Side-chain swaps in a minibinder against a SnoaL-like domain-containing protein

The target is a SnoaL-like domain-containing protein.

Target sequence: MTTDSPAQTVQRLFPLLAEGNSAEAAALFADSVSFSIPHPPGIPWVPEVHSAEDMRTFFELLQTHVQAKEFDLRQVIAEGDDVVLIGRMVSQVKKTGRDIDTAFALHATVQDGLITRYHLYEDSYAVAQAYFGD

Starting binder: DKNYDFEDAKFDGNTLTARVDSDDPDADPDDAVKKELENPDGFRVELKAKGNKLAFDIYKDDELIAPGLAMFELADGAVITITVADNSFSIRVD

In silico complex, binder last:
């Protein structure tokens, strides 16, 4: 019987999000989730998240408010239960038509086959410029 | 709504390009693999559409290596560019 590594578990998230399947993406998360995305006040797609159900809400808000234009996954680092994805992404804010072009790191932790941490680090100034305009 | 397909798809070296066609009446249903291409190095890409969203899978030697993190919207005439490498990939929709 094959058990996915933490990196494999996190990578299963991507096809589900690409297909817009927020419910199945959320099913990859534990009941209690450590969530962090530093962001400017007033950004409508970063809710308070504590649970897998809240992760579903977050993924739905992403689909509502932003549109991916470019995604470069440059490195996947895994050690123990932790996975860090490093890359660059370009996303259009649907309300404004402006782009968020940012390097990113996503720190995920996987315990007992479920994601318990989702910490995204990105350029919050780029987010503010795209959403609020300067 | 629209039935999307991918035209002029080719995989040159490690770069796949395709053009979106939103008015192809002969296109396969949304849930089907619309195009499947493989390069000599064993990278294989399956392109699908769900509604107006791109869905894709990238394989290396039949092992799924990762699709994109974000949802990409399709529009008629858009050009999809996917570049692959071991343990990395990029995708752009113009």
């Amino acid at each position: 019987m094959t058990t996915d590594s933490p990196a494999q578990t996190v990578q299963r998230l991507f096809p589900l999000l690409a297909e817009g399947n927020s419910a199945e993406a959320a099913a990859l998360f534990a009941d209690s989730v450590s969530f962090s995305i530093p962001h400017p006040p007033g950004i409508p797609w970063v809710p308070e998240v504590h649970s897998a159900e809240d992760m579903r809400t977050f993924f739905e808000l992403l689909q509502t408010h932003v549109q991916a234009k470019e995604f470069d996954l440059r490195q996947v680092i895994a050690e123990g239960d932790d996975v860090v994805l490093i890359g660059r992404m370009v996303s259009q804010v649907k309300k404004t038509g402006r782009d968020i072009d940012t390097a990113f790191a996503l720190h995920a932790t996987v315990q007992d086959g479920l994601i318990t941490r989702y910490h995204l680090y990105e350029d919050s100034y780029a987010v503010a410029q795209a959403y609020f305009g300067d | 709504d629209k039935n999307y397909d991918f035209e002029d798809a080719k995989f040159d070296g490690n770069t796949l390009t395709a053009r979106v066609d939103s008015d192809d009446p002969d296109a396969d249903p949304d849930d089907a693999v619309k195009k499947e291409l493989e390069n000599p190095d064993g990278f294989r890409v399956e392109l699908k559409a769900k509604g107006n969203k791109l869905a894709f899978d990238i394989y290396k030697d039949d092992e799924l290596i990762a699709p994109g993190l974000a949802m990409f919207e399709l529009a008629d005439g858009a050009v999809i560019t996917i570049t692959v490498a071991d343990n990395s990939f990029s995708i752009r929709v113009d």

All structures and binding effects described here come from computation, not measurement.

(1) The binder mutant K53->R + A66->F + G68->A + A70->G is superior to the starting design by the score. The four original residues only graze the target. Now R53, on strand 6, lies against target A18 and G20 and hydrogen-bonds to target Q63, while loop residues F66 and A68 meet target L73 and P15, respectively. Binder G70 stays peripheral. The added contacts plausibly outweigh the losses, which include a salt bridge from binder K48 to target E19, but no single swap can be credited. This mutant becomes the incumbent, the design on which further swaps are made.

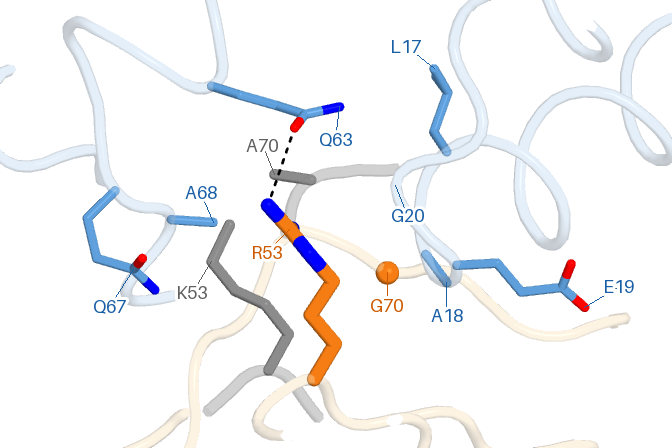
K53->R and A70->G near target A18, G20 and Q63, with old side chains gray, new ones orange and target residues blue. Each close-up shows one of several predicted models, with close polar atoms joined by dashes; the text goes by what most predictions agree on, which may be fewer bonds.

(2) R53->K + L69->P + M71->L is predicted to destabilize the complex relative to the incumbent, which stays. Binder K53 loses arginine's packing and its hydrogen bond to target Q63. In the binder's loop, P69 still touches target F14 and F71, and L71 gains contact with target Q63 and a backbone hydrogen bond to target A68. Binder A68 leaves target P15. Lysine's shorter reach or proline's constraint on the backbone could be responsible.

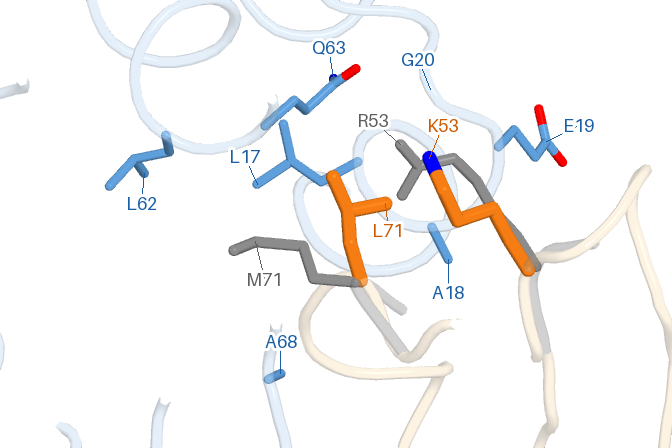
M71->L and R53->K beside target A18, Q63 and A68.

(3) By the score, S88->D + S90->Y + V93->Y is far inferior, and it is dropped. All three swaps sit on binder strand 8, which pairs with a target strand. In the incumbent, S88 rests on target R74, S90 rests on target D72, and V93 shares a backbone hydrogen bond with target K69. The mutant cannot be placed reliably, so its contacts are unknown. Two bulky tyrosines may disturb the pairing.

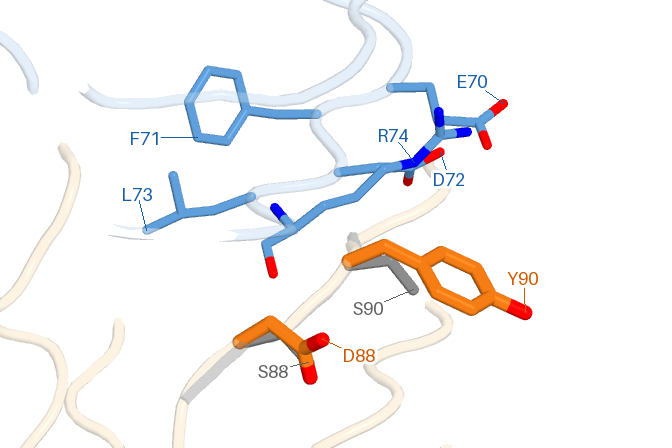
S88->D and S90->Y laid onto the incumbent's pose, opposite target E70 to R74.

(4) A large destabilization is predicted for R53->K + F89->L, and the incumbent stands. Binder K53 again lacks the hydrogen bond to target Q63. On strand 8, L89 keeps the backbone bond to target L73 but loses phenylalanine's packing against target F71 and L73. Binder S88 and I91 also stop packing against target R74 and F71, respectively, which suggests that the strand loosens beyond the swapped site.

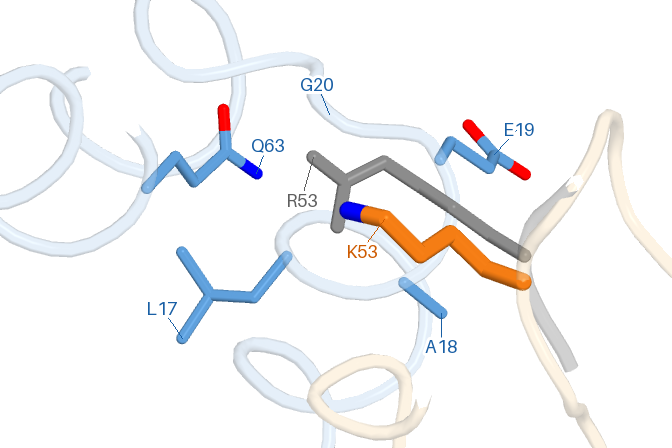
R53->K near target A18, G20 and Q63.

(5) A32->I + M71->L is about level with the incumbent by the score and is not adopted. Binder loop position 32 has no lasting target contact before or after. Where M71 only brushes the surface, L71 settles against target L17, L62 and Q63 and forms a backbone bond with target A68. Losses elsewhere, including the hydrogen bond from binder R53 to target Q63, may cancel this gain.

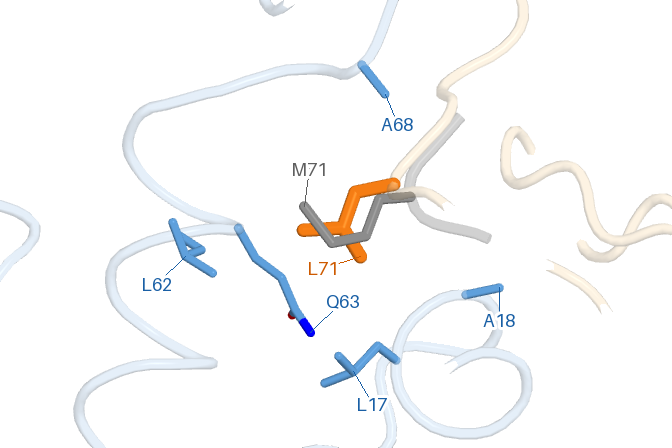
M71->L among target L17, L62, Q63 and A68.

(6) A32->I + F89->H is predicted to stabilize the complex and becomes the incumbent. Binder I32 still has no steady partner on the target. H89 retains the packing and backbone bond with target L73 but gives up target F71, so that loss alone is unlikely to explain mutant 4. Binder M71 now engages target L17, Q63 and A68, and binder D31 no longer sits near the like charge of target E19. The benefit may therefore be indirect.

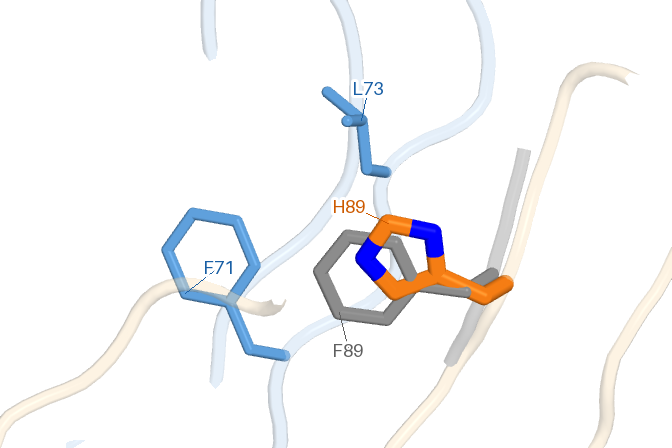
F89->H next to target F71 and L73.

(7) F66->Y + L69->I + E73->Y + R92->Y proves far inferior by the score and is discarded. In the incumbent, F66 occupies a largely nonpolar patch of target Q11, F14, L73, V76 and L85, and L69 touches target F14 and F71. Binder E73 forms a salt bridge with target K94, and binder R92 lies against target E70. No dependable pose emerges for the mutant. Removing two complementary charges and bringing a hydroxyl to the patch are both possible costs.

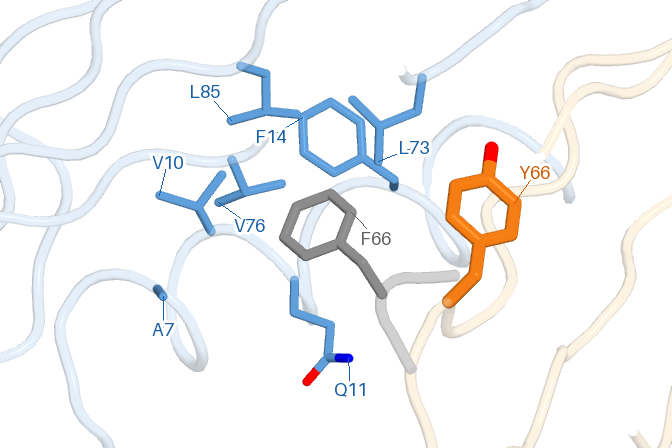
F66->Y laid onto the incumbent's pose, amid target Q11, F14, L73, V76 and L85.

(8) With K48->R + A55->S + L69->A, the design is superior by the score, and all three swaps are kept. On binder strand 6, the small polar S55 packs against target E19 and hydrogen-bonds to it, which alanine's side chain cannot do. R48, on strand 5, only skims that glutamate. Binder A69 still reaches target F14 and F71, suggesting that leucine's bulk is unnecessary, and binder A68 picks up contact with target P15.

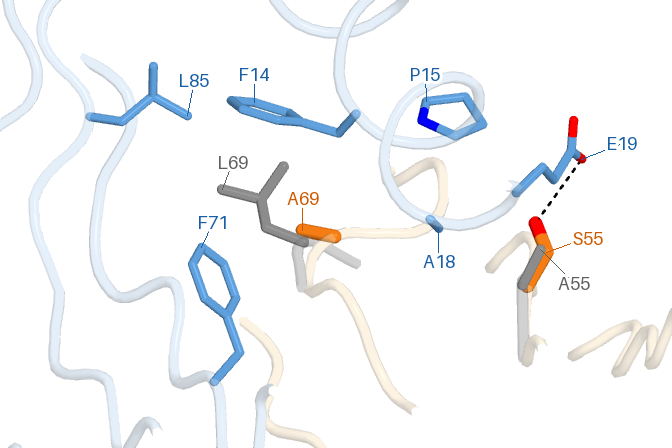
L69->A and A55->S with target F14, E19 and F71.

(9) R19->K + P67->I is predicted to destabilize the complex greatly, leaving the incumbent in place. Binder R19, on strand 3, has no persistent target contact, whereas loop residue P67 sits on Q11 and P15 of a target helix. The mutant's placement is too uncertain for contacts to show which swap matters.

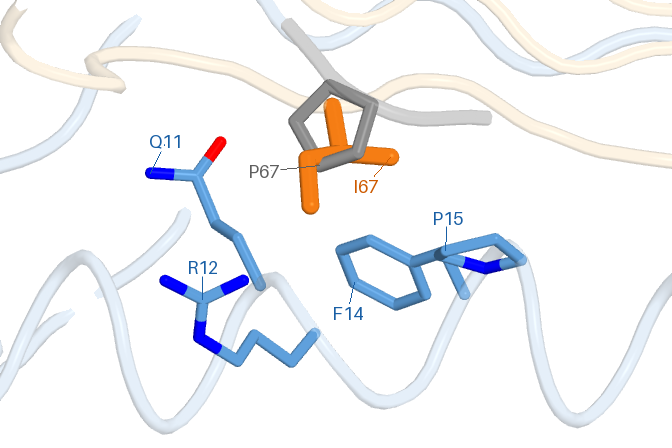
P67->I beside target Q11, R12, F14 and P15.

(10) D1->S + N3->A + I65->L is superior by the score and takes over as incumbent. None of the new binder loop residues touches the target consistently, and the old I65 only grazes target Q11. The contacts do not explain this result.

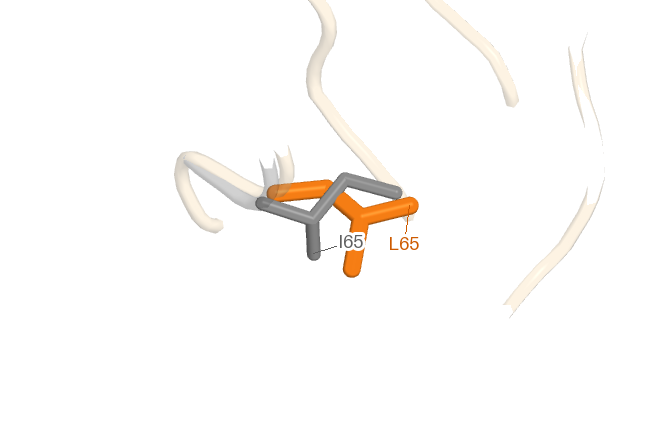
I65->L, with no target residue near enough to be drawn.

(11) Stabilization is predicted for L64->E + P67->I, and both swaps are carried forward. Binder loop position 64 goes from no steady contact to a faint one with target Q11. I67 trades proline's packing for glancing contacts, and binder A69 eases away from target F14 and F71. Binder F66, however, gains target A7, Q11 and V76, so the loop may shift to seat its ring better. Since P67->I also appears in mutant 9, its effect cannot be judged apart from the surrounding sequence.

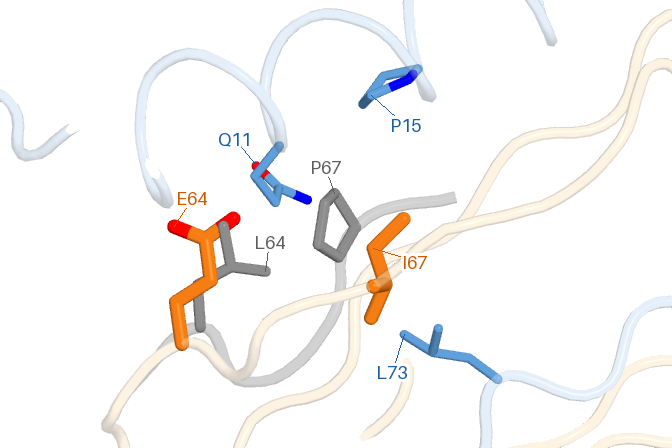
P67->I and L64->E near target Q11, P15 and L73.

(12) A68->S + M71->L + S88->G is far inferior by the score and is set aside. Binder A68 packs against target F14 and F71, whereas the polar S68 hardly engages anything. L71 keeps most of methionine's contacts but misses target F59, and G88, lacking a side chain, loses target R74. Binder S55 and F66 also shed packing, so the cost is probably spread over several sites.

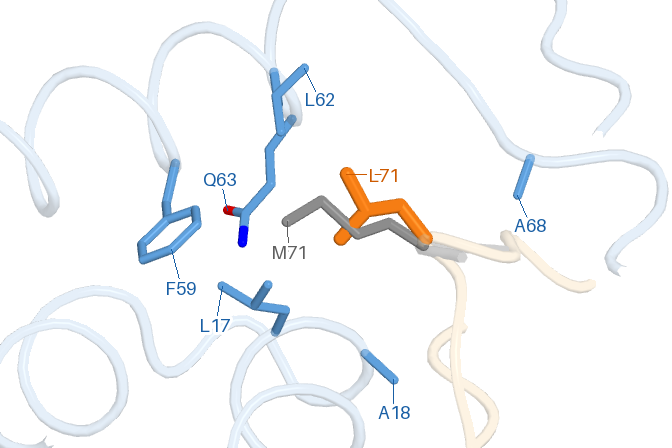
M71->L facing target L17, F59, L62 and Q63.

(13) F66->Y + A68->F is predicted to destabilize the complex, and neither swap is kept. Binder F68 retains target F14 and F71 and extends to target L73, L85, M89 and F104. Binder Y66, meanwhile, loses phenylalanine's contacts with target L73 and L85. The two rings may compete for one hydrophobic patch, or the hydroxyl may resist burial. More contact at one position does not guarantee a better design.

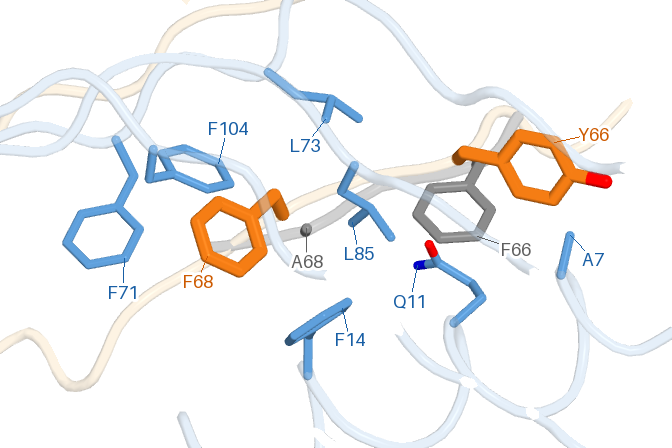
F66->Y and A68->F with target F14, F71, L73, L85 and F104.

(14) By the score, R53->Y + L54->F is far inferior to the incumbent, which is retained. On binder strand 6, Y53 exchanges arginine's packing against target E19 for a hydrogen bond to target Q63, while position 54 only brushes target A18 either way. Binder S55 loses its hold on target E19, and binder F66 leaves target A7. The aromatic pair may displace this strand, and new contacts from binder I67 and A69 do not compensate.

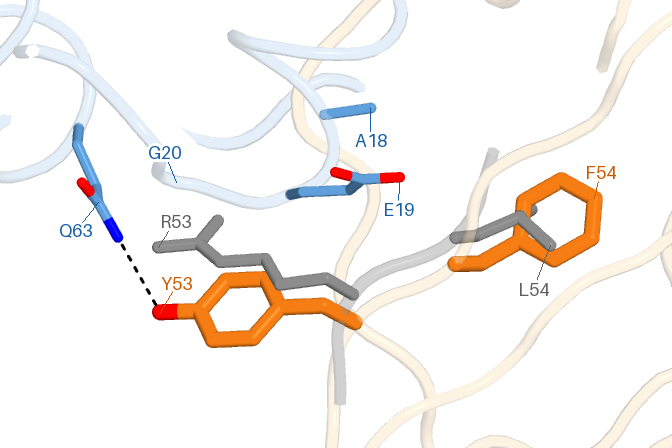
R53->Y and L54->F near target A18, E19, G20 and Q63.

(15) A69->I + I91->N brings a large predicted destabilization and is rejected. In the incumbent, A69 lightly touches target F14 and F71, while I91, on strand 8, both packs against target F71 and bonds to its backbone. The mutant has no trustworthy pose. Asparagine may suit this nonpolar strand site poorly, and the branched I69, shared with mutant 7, may crowd the loop.

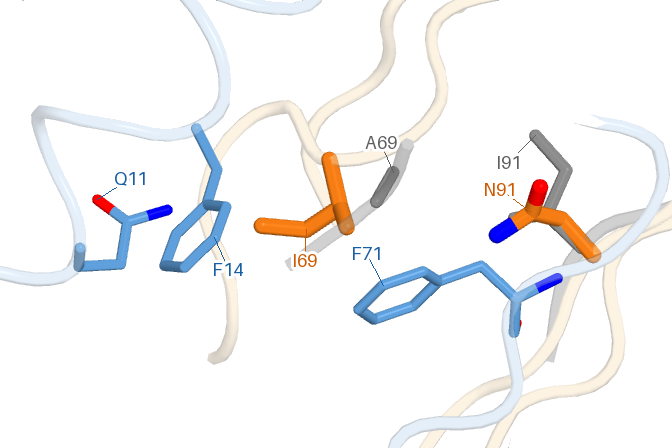
A69->I and I91->N laid onto the incumbent's pose, beside target Q11, F14 and F71.

(16) R53->I + A68->I + F72->W + S88->E is far inferior by the score, so the incumbent remains. The swaps alter four contacting binder residues: R53 on target E19, A68 on target F14 and F71, F72 along target A68 to E70, and S88 on target R74. No convincing binding arrangement is found, leaving the cause open. As in mutant 3, an acid near target R74 is not enough to rescue the combination.

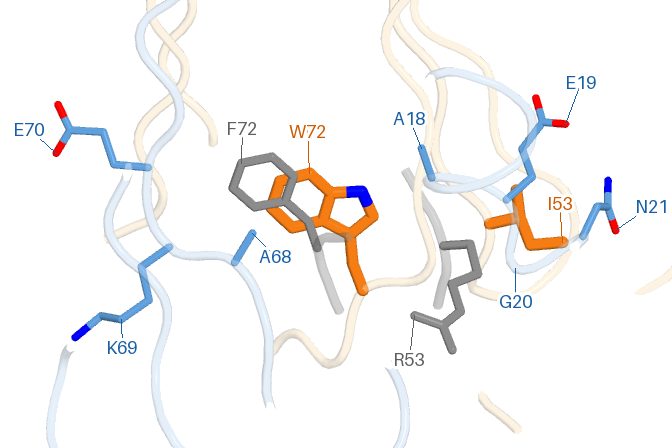
F72->W and R53->I laid onto the incumbent's pose, near target E19, A68, K69 and E70.

The best design overall is mutant 11, which also carries the swaps of mutants 1, 6, 8 and 10 and is far superior to the start by the score.

Final binder: SKAYDFEDAKFDGNTLTARVDSDDPDADPDDIVKKELENPDGFRVELRAKGNRLSFDIYKDDEELFIAAGMFELADGAVITITVADNSHSIRVD

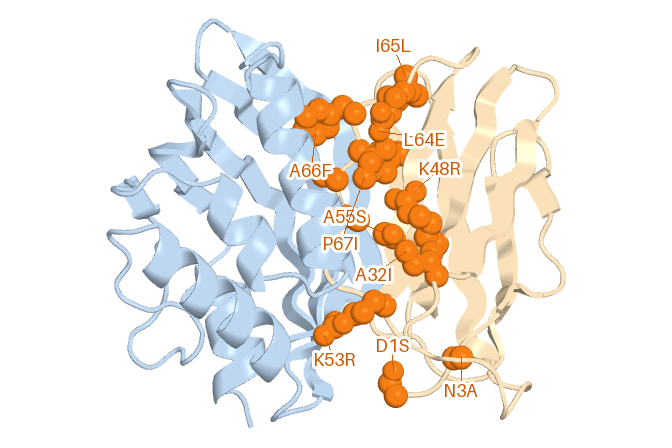
The whole final complex, with the target pale blue, the binder pale orange and side chains that differ from the start as orange spheres.

Against this target, the predictions favor a paired strand, with backbone hydrogen bonds from binder H89, I91 and V93 to target L73, F71 and K69, respectively. Along that binder strand they favor serines at 88 and 90, a nonpolar side chain at 91, and R92 beside target E70. In the binder's loop, the preferred pattern is phenylalanine at 66 on the patch around target L73, V76 and L85, with small alanines at 68 and 69. It continues with a flexible hydrophobic residue at 71, F72 along the target strand, and an acid at 73 for target K94. Binder R53 and S55 supply polar partners for target E19.

The predictions disfavor mutants that replace binder R53 or S88, put tyrosine at 66 or isoleucine at 69, enlarge A68, or add tyrosines or asparagine to strand 8. Each of these swaps appears only alongside others, so the cautions are firmer for the combinations than for any one residue.